Designing a minibinder against a bacterial nucleotidyl transferase domain protein

How does a small protein grip a surface where oily side chains, charged groups and exposed backbone lie close together? Covering nonpolar surface is usually favorable, but a polar group that gives up its water needs a partner in return. That is the problem at this site on a bacterial polymerase nucleotidyl transferase domain-containing protein.

Target sequence: MKHLNQQAIDQLVQTIVQEVDPETVILFGYHARGDARPDSDVDVMVIEQEPFSAQRSRRAEFSRLSAALREFPSALDILLYSCEEFDYWKDSPNHVVGRAQREGKVLHVRH

Starting binder, 91 residues: MKLVDVQLIRVRPKGSEPDDPEVIVVGVIDVEDLDDEEIRALFKANRERLRSLGYEVQKSMDIGIISEDEAEEIIEELRSRPDVRVIIIEN

Every structure and outcome here is computed rather than measured, with effects on binding judged from how a prediction model rates the interface. Each round makes one mutation in the parent, meaning the best design so far.

1. E77I replaces Glu77, in the binder's second helix, which forms a salt bridge with the target's Arg59. Should the variant be expected to bind worse than the parent? Yes, far worse, and the mutation is dropped. The model no longer places the binder with confidence, so there are no new contacts to read. Isoleucine cannot pair with arginine, which suggests that the salt bridge helps position the binder.

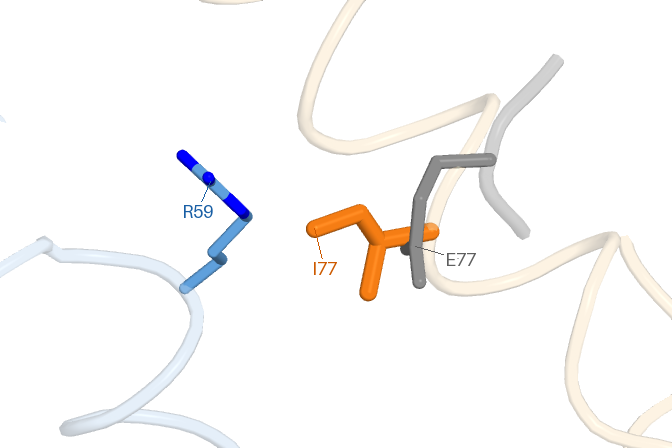
E77I beside the target's Arg59, with the old side chain in gray, the new one in orange and target residues in blue. Dashes in these pictures mark polar contacts in a single prediction; the description keeps to bonds found in a majority of the models.

2. D36T changes Asp36, in the binder's first helix, which rests against the target's His95 and hydrogen bonds to the backbone of Val96. Keep, cut or indifferent? Cut, as predicted binding worsens. Threonine stays against His95 and bonds to the target's backbone at Asn94, His95 and Val96. The extra bonds bring no net gain, perhaps because a charged carboxylate suits this backbone better than a neutral hydroxyl.

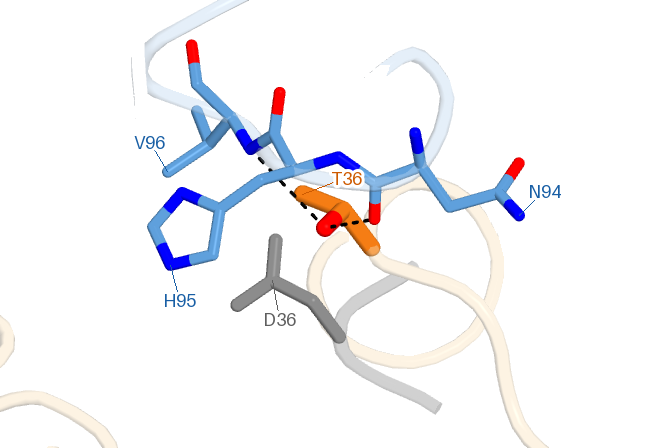
D36T with the target's Asn94, His95 and Val96.

3. E37L removes the salt bridge between the binder's Glu37, also in the first helix, and the target's Arg99. Which way does predicted binding move? Upward, and this variant becomes the parent. Leucine lies across the target's Asn94, His95, Val96 and Arg99, while the binder's Arg10 gains contact with the target's Arg70. Covering this patch is probably worth more than a charge pair that must compete with water.

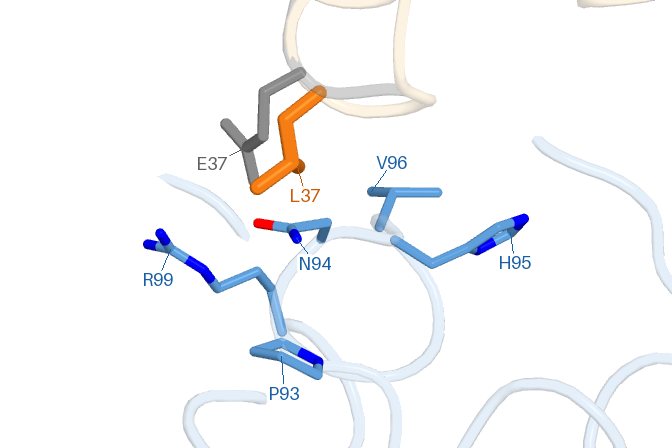
E37L with the target's Pro93 through Val96 and Arg99.

4. R81M alters the binder's Arg81, a loop residue with no lasting hold on the target in this parent. Would you expect it to destabilize the complex? No, predicted stability stays about the same, and the parent stands. Methionine finds no regular partner either. The binder's Arg10 and Met61 lose touch with the target's Arg70 and Leu65, respectively, at no evident cost. This position seems to lie outside the working interface.

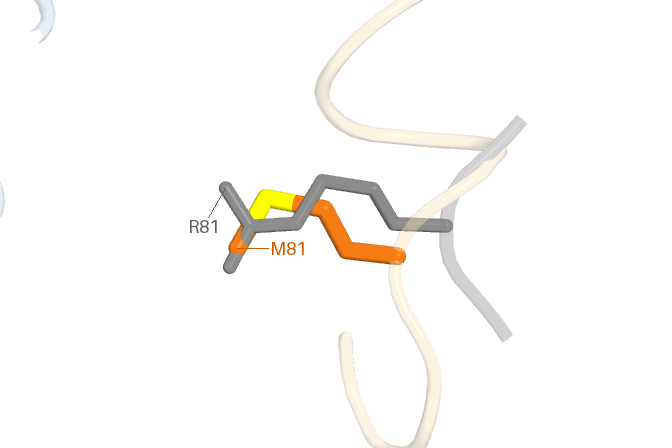
R81M, with no target residue close enough to be drawn.

5. D36Y replaces the binder's Asp36, which now touches the target's His95 and hydrogen bonds to the backbone at Asn94 and Val96. Is the prediction a stronger binder, a weaker one or no change? A weaker one, so aspartate stays. Tyrosine leans on the target's Trp89 and His95, but the hydrogen bonds vanish and the binder's Leu37 leaves Val96. New salt bridges from the binder's Arg40 to the target's Asp43 and Asp77 do not compensate. As with threonine, losing the compact carboxylate is the likely cost.

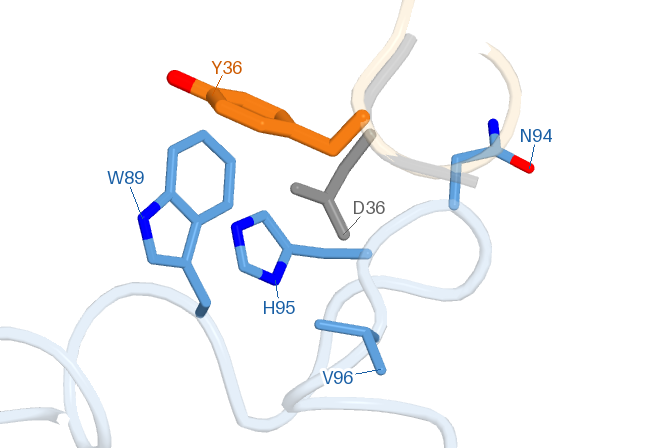
D36Y with the target's Trp89, Asn94, His95 and Val96.

6. R51Y replaces Arg51, in the binder's first helix, which pairs with the target's Asp41. Does it strengthen the predicted hold? No, the modelled hold weakens, and the parent is unchanged. Tyrosine only grazes the target's Ala75, although the binder's Lys44 gains a salt bridge with the target's Asp43. A neutral ring with little to lie against is probably a poor exchange for a positive charge beside this acidic loop residue.

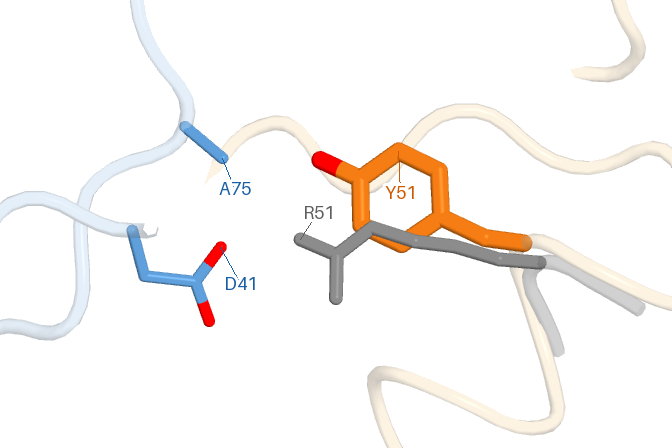
R51Y with the target's Asp41 and Ala75.

7. L37I swaps the binder's Leu37, which covers the target's Asn94, His95, Val96 and Arg99, for its isomer. Should this bind worse than the parent in the model? Yes, it is predicted to bind worse, so leucine remains. Isoleucine keeps Asn94 and Arg99 but misses His95 and Val96. It branches closer to the backbone than leucine does, and that shape appears to fit the patch less fully.

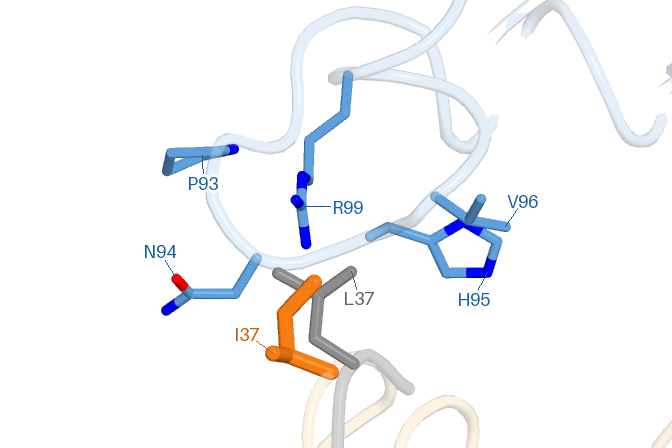
L37I with the target's Pro93 through Val96 and Arg99.

8. D62L changes Asp62, in the binder's third strand, which touches the target's Leu79 and sits near the like charge of the target's Asp77. What is the call: keep, cut or indifferent? Cut, because predicted binding is far worse. The model finds no reliable arrangement for the complex. The old contacts do not explain this, since removing a repulsion and offering leucine a nonpolar neighbor both look helpful.

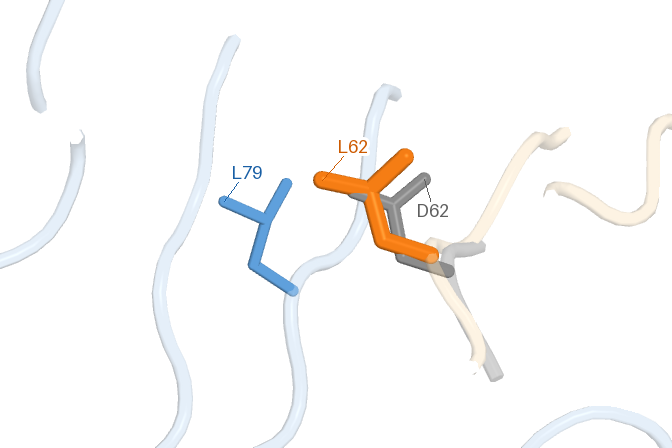
D62L beside the target's Leu79.

9. M61E replaces Met61, in the binder's third strand, which nestles among the target's Phe62, Leu65, Ile78 and Leu80. In which direction does computed binding go? Downward, and methionine is retained. Glutamate still touches Phe62 and pairs with the target's Arg59, but gives up the rest of the cluster. The binder's Leu8 also loses the target's Phe62, and its Arg10 stops bonding to the target's Ser66. This oily pocket probably suits a charge poorly, even with a partner nearby.

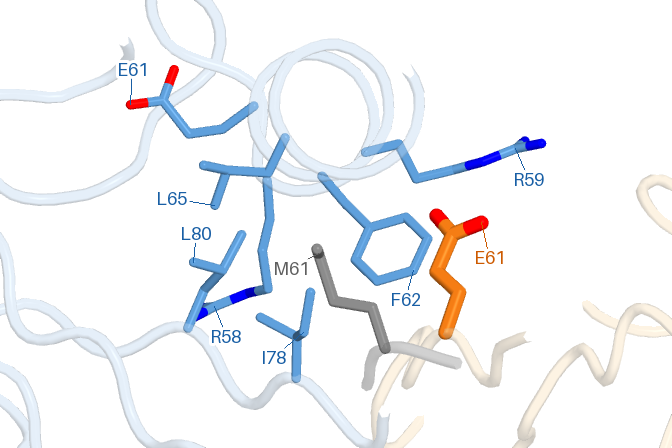
M61E with target residues including Arg59, Phe62, Leu65, Ile78 and Leu80.

10. L37V shortens the binder's Leu37, which spans the target's Asn94, His95, Val96 and Arg99. Is the complex likely to be destabilized? Yes, it is predicted to be less stable, and the mutation is discarded. Valine touches only Asn94. Together with isoleucine, this suggests that being nonpolar is not enough here, and that leucine's reach and branching both matter.

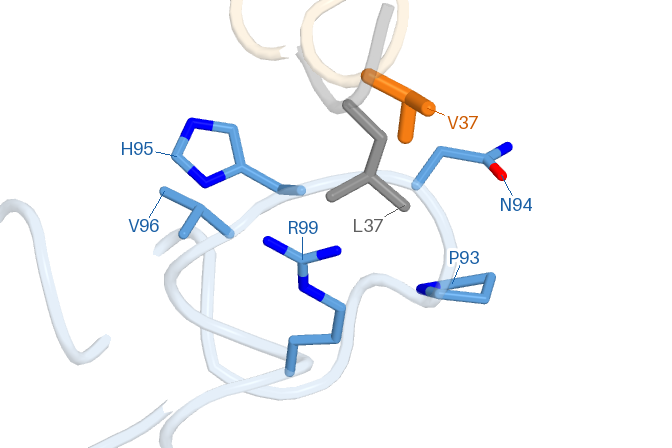
L37V with the target's Pro93 through Val96 and Arg99.

11. L78Y enlarges Leu78, in the binder's second helix, which has no consistent contact with the target. Where does the prediction fall: stronger, weaker or unchanged? Stronger, and this is the new parent. Tyrosine brushes the target's Arg59, Phe62 and Ser63, and the binder's Arg40 gains a salt bridge with the target's Asp77. Meanwhile, the binder's Arg10 and Met61 shed some contacts. The ring may extend the edge of the interface, but such light touches explain the gain only in part.

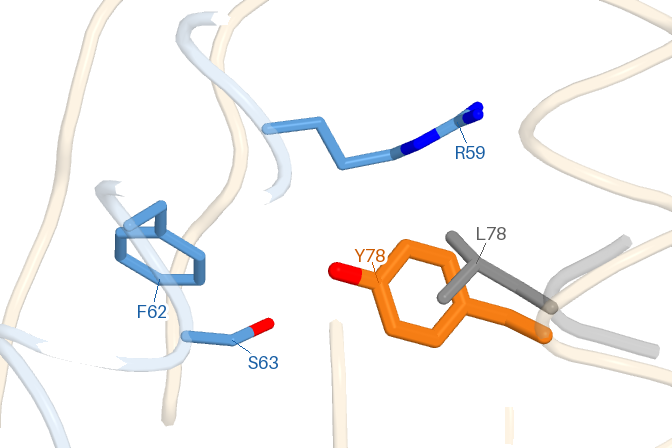
L78Y with the target's Arg59, Phe62 and Ser63.

12. K59L replaces Lys59, in the binder's third strand, which lies against the target's Ser66, Leu69 and Leu76 and hydrogen bonds to the backbone of Leu69. Does the modelled grip tighten? Yes, predicted binding is far stronger, and the mutation is carried forward. Leucine settles against the target's Phe62, Ser66, Leu76 and Ile78. The binder's Ile24 now meets the target's Phe62, and its Met61 regains the target's Leu65, though some contacts with the target's Asn94 and Asp77 lapse. Leucine probably completes the hydrophobic cluster without bringing a charge into it.

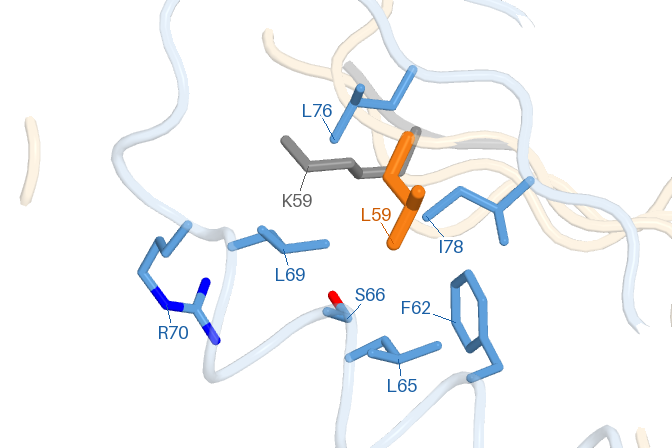
K59L with target residues including Phe62, Ser66, Leu69, Leu76 and Ile78.

13. I63W puts a large ring in place of Ile63, in the binder's third strand, which rests on the target's Arg58 and Arg59. Should we expect worse binding than the parent's? Yes, the prediction is worse, so isoleucine stays. Tryptophan keeps both neighbors and adds a hydrogen bond to Arg58 involving the backbone. However, the binder's Leu59 loses the target's Phe62, and its Ile74 loses the target's Arg59. The extra bulk may unsettle the surrounding fit.

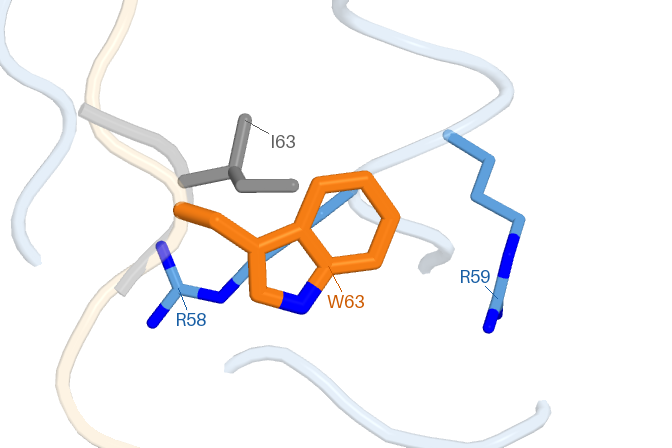
I63W with the target's Arg58 and Arg59.

14. S60P changes Ser60, in the binder's third strand, whose backbone hydrogen bonds to the backbone of the target's Leu76 and Ile78. Is this one to keep, cut or shrug at? Cut, since predicted binding falls sharply. Proline touches the target's Asp77, but the backbone bonds are gone, and the binder's Leu8 and Ile24 come away from the target's Phe62. Proline has no amide hydrogen to donate and restricts the backbone, so it likely breaks the pairing between the binder's strand and the target's.

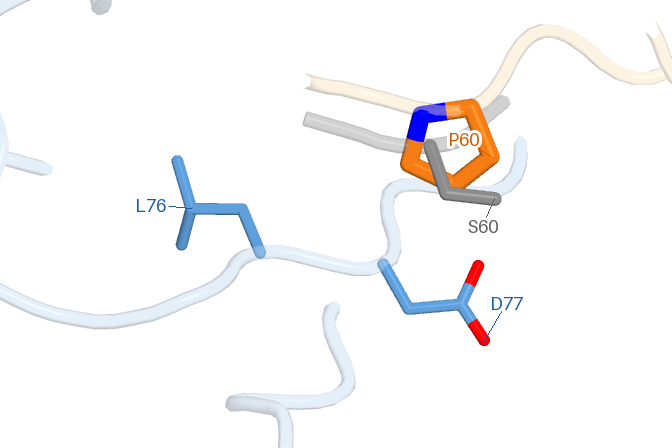
S60P with the target's Leu76 and Asp77.

15. S60A removes the hydroxyl from the binder's Ser60, whose backbone pairs with the target's Leu76 and Ile78. Where does predicted binding move? Nowhere much, and the parent keeps serine. Alanine preserves the same backbone bonds, with some reshuffling around the target's Asp77 and Leu79. Set beside proline, this implies that the position contributes through its backbone and that the hydroxyl is dispensable.

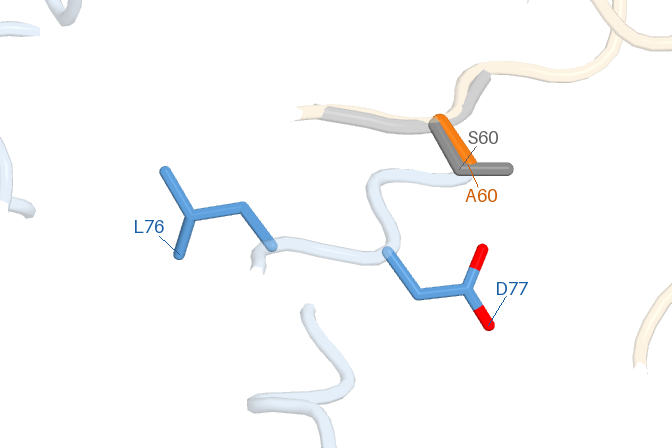
S60A with the target's Leu76 and Asp77.

16. L59M exchanges the binder's Leu59, seated against the target's Phe62, Ser66, Leu76 and Ile78, for a more flexible side chain. Would you expect a less stable complex? No, computed stability is about the same, and leucine is retained. Methionine holds the same neighbors and adds the target's Leu65, which the binder's Met61 gives up. The pocket seems to accept either uncharged, nonpolar side chain.

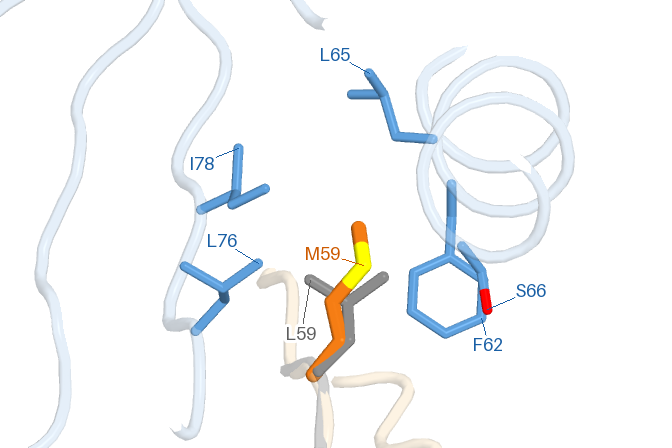
L59M with the target's Phe62, Leu65, Ser66, Leu76 and Ile78.

17. V57Y enlarges Val57, in the binder's third strand, which just skims the target's Ala75. How does the model sort it: stronger, weaker or no change? Weaker, by prediction, so valine stays. Tyrosine presses against the target's Asp41, Ala75 and Leu76, and the binder's Arg10 gains contact with the target's Ser66 and Arg70. These added contacts do not account for the decline, though the ring might crowd the charge pairs at the target's Asp41.

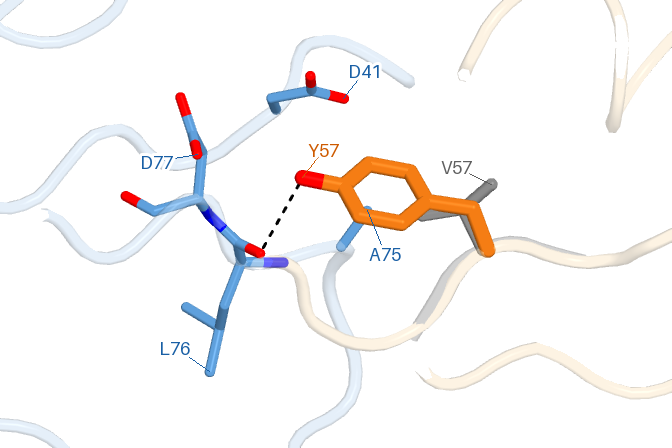
V57Y with the target's Asp41, Ala75, Leu76 and Asp77.

The best design overall carries E37L, L78Y and K59L. It is predicted to bind far better than the starting binder, and its interface is modelled with confidence.

Final sequence: MKLVDVQLIRVRPKGSEPDDPEVIVVGVIDVEDLDDLEIRALFKANRERLRSLGYEVQLSMDIGIISEDEAEEIIEEYRSRPDVRVIIIEN

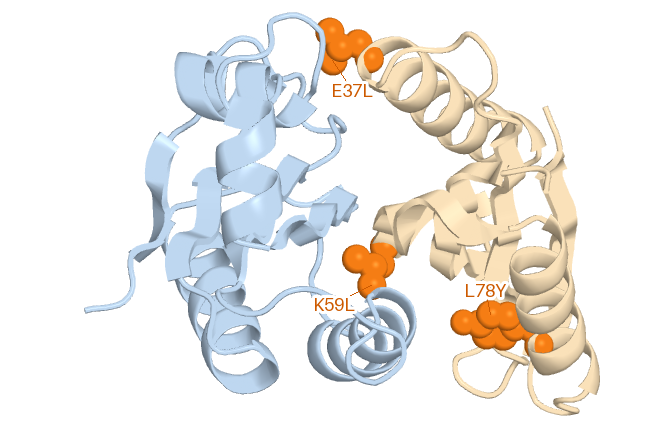
The whole final complex, with the target in pale blue, the binder in pale orange and side chains that differ from the start as orange spheres.

So what does this target want from a binder? The predictions favor a strand that pairs with the backbone of the target's Leu76 and Ile78, with serine or alanine at binder position 60. On either side, leucine or methionine at binder position 59 and methionine at 61 fill the hydrophobic surface around the target's Phe62, Leu65, Leu76, Ile78 and Leu80. The binder's Leu8 and Ile24 also cover that phenylalanine.

At the target's patch from Asn94 to Arg99, the predictions favor aspartate at binder position 36 and leucine at 37. They also favor keeping the binder's Glu77 opposite the target's Arg59, and the binder's Arg51 opposite the target's Asp41. Tyrosine at binder position 78 and aspartate at 62 are preferred too, for less clear reasons.

In the binder, the predictions argue against proline at 60, lysine at 59, glutamate at 61, isoleucine or valine in place of Leu37, and the large rings tried at 36, 51, 57 and 63. Extra contacts alone are a poor guide to predicted binding here, so a mutation is best judged by what it displaces as well as what it adds.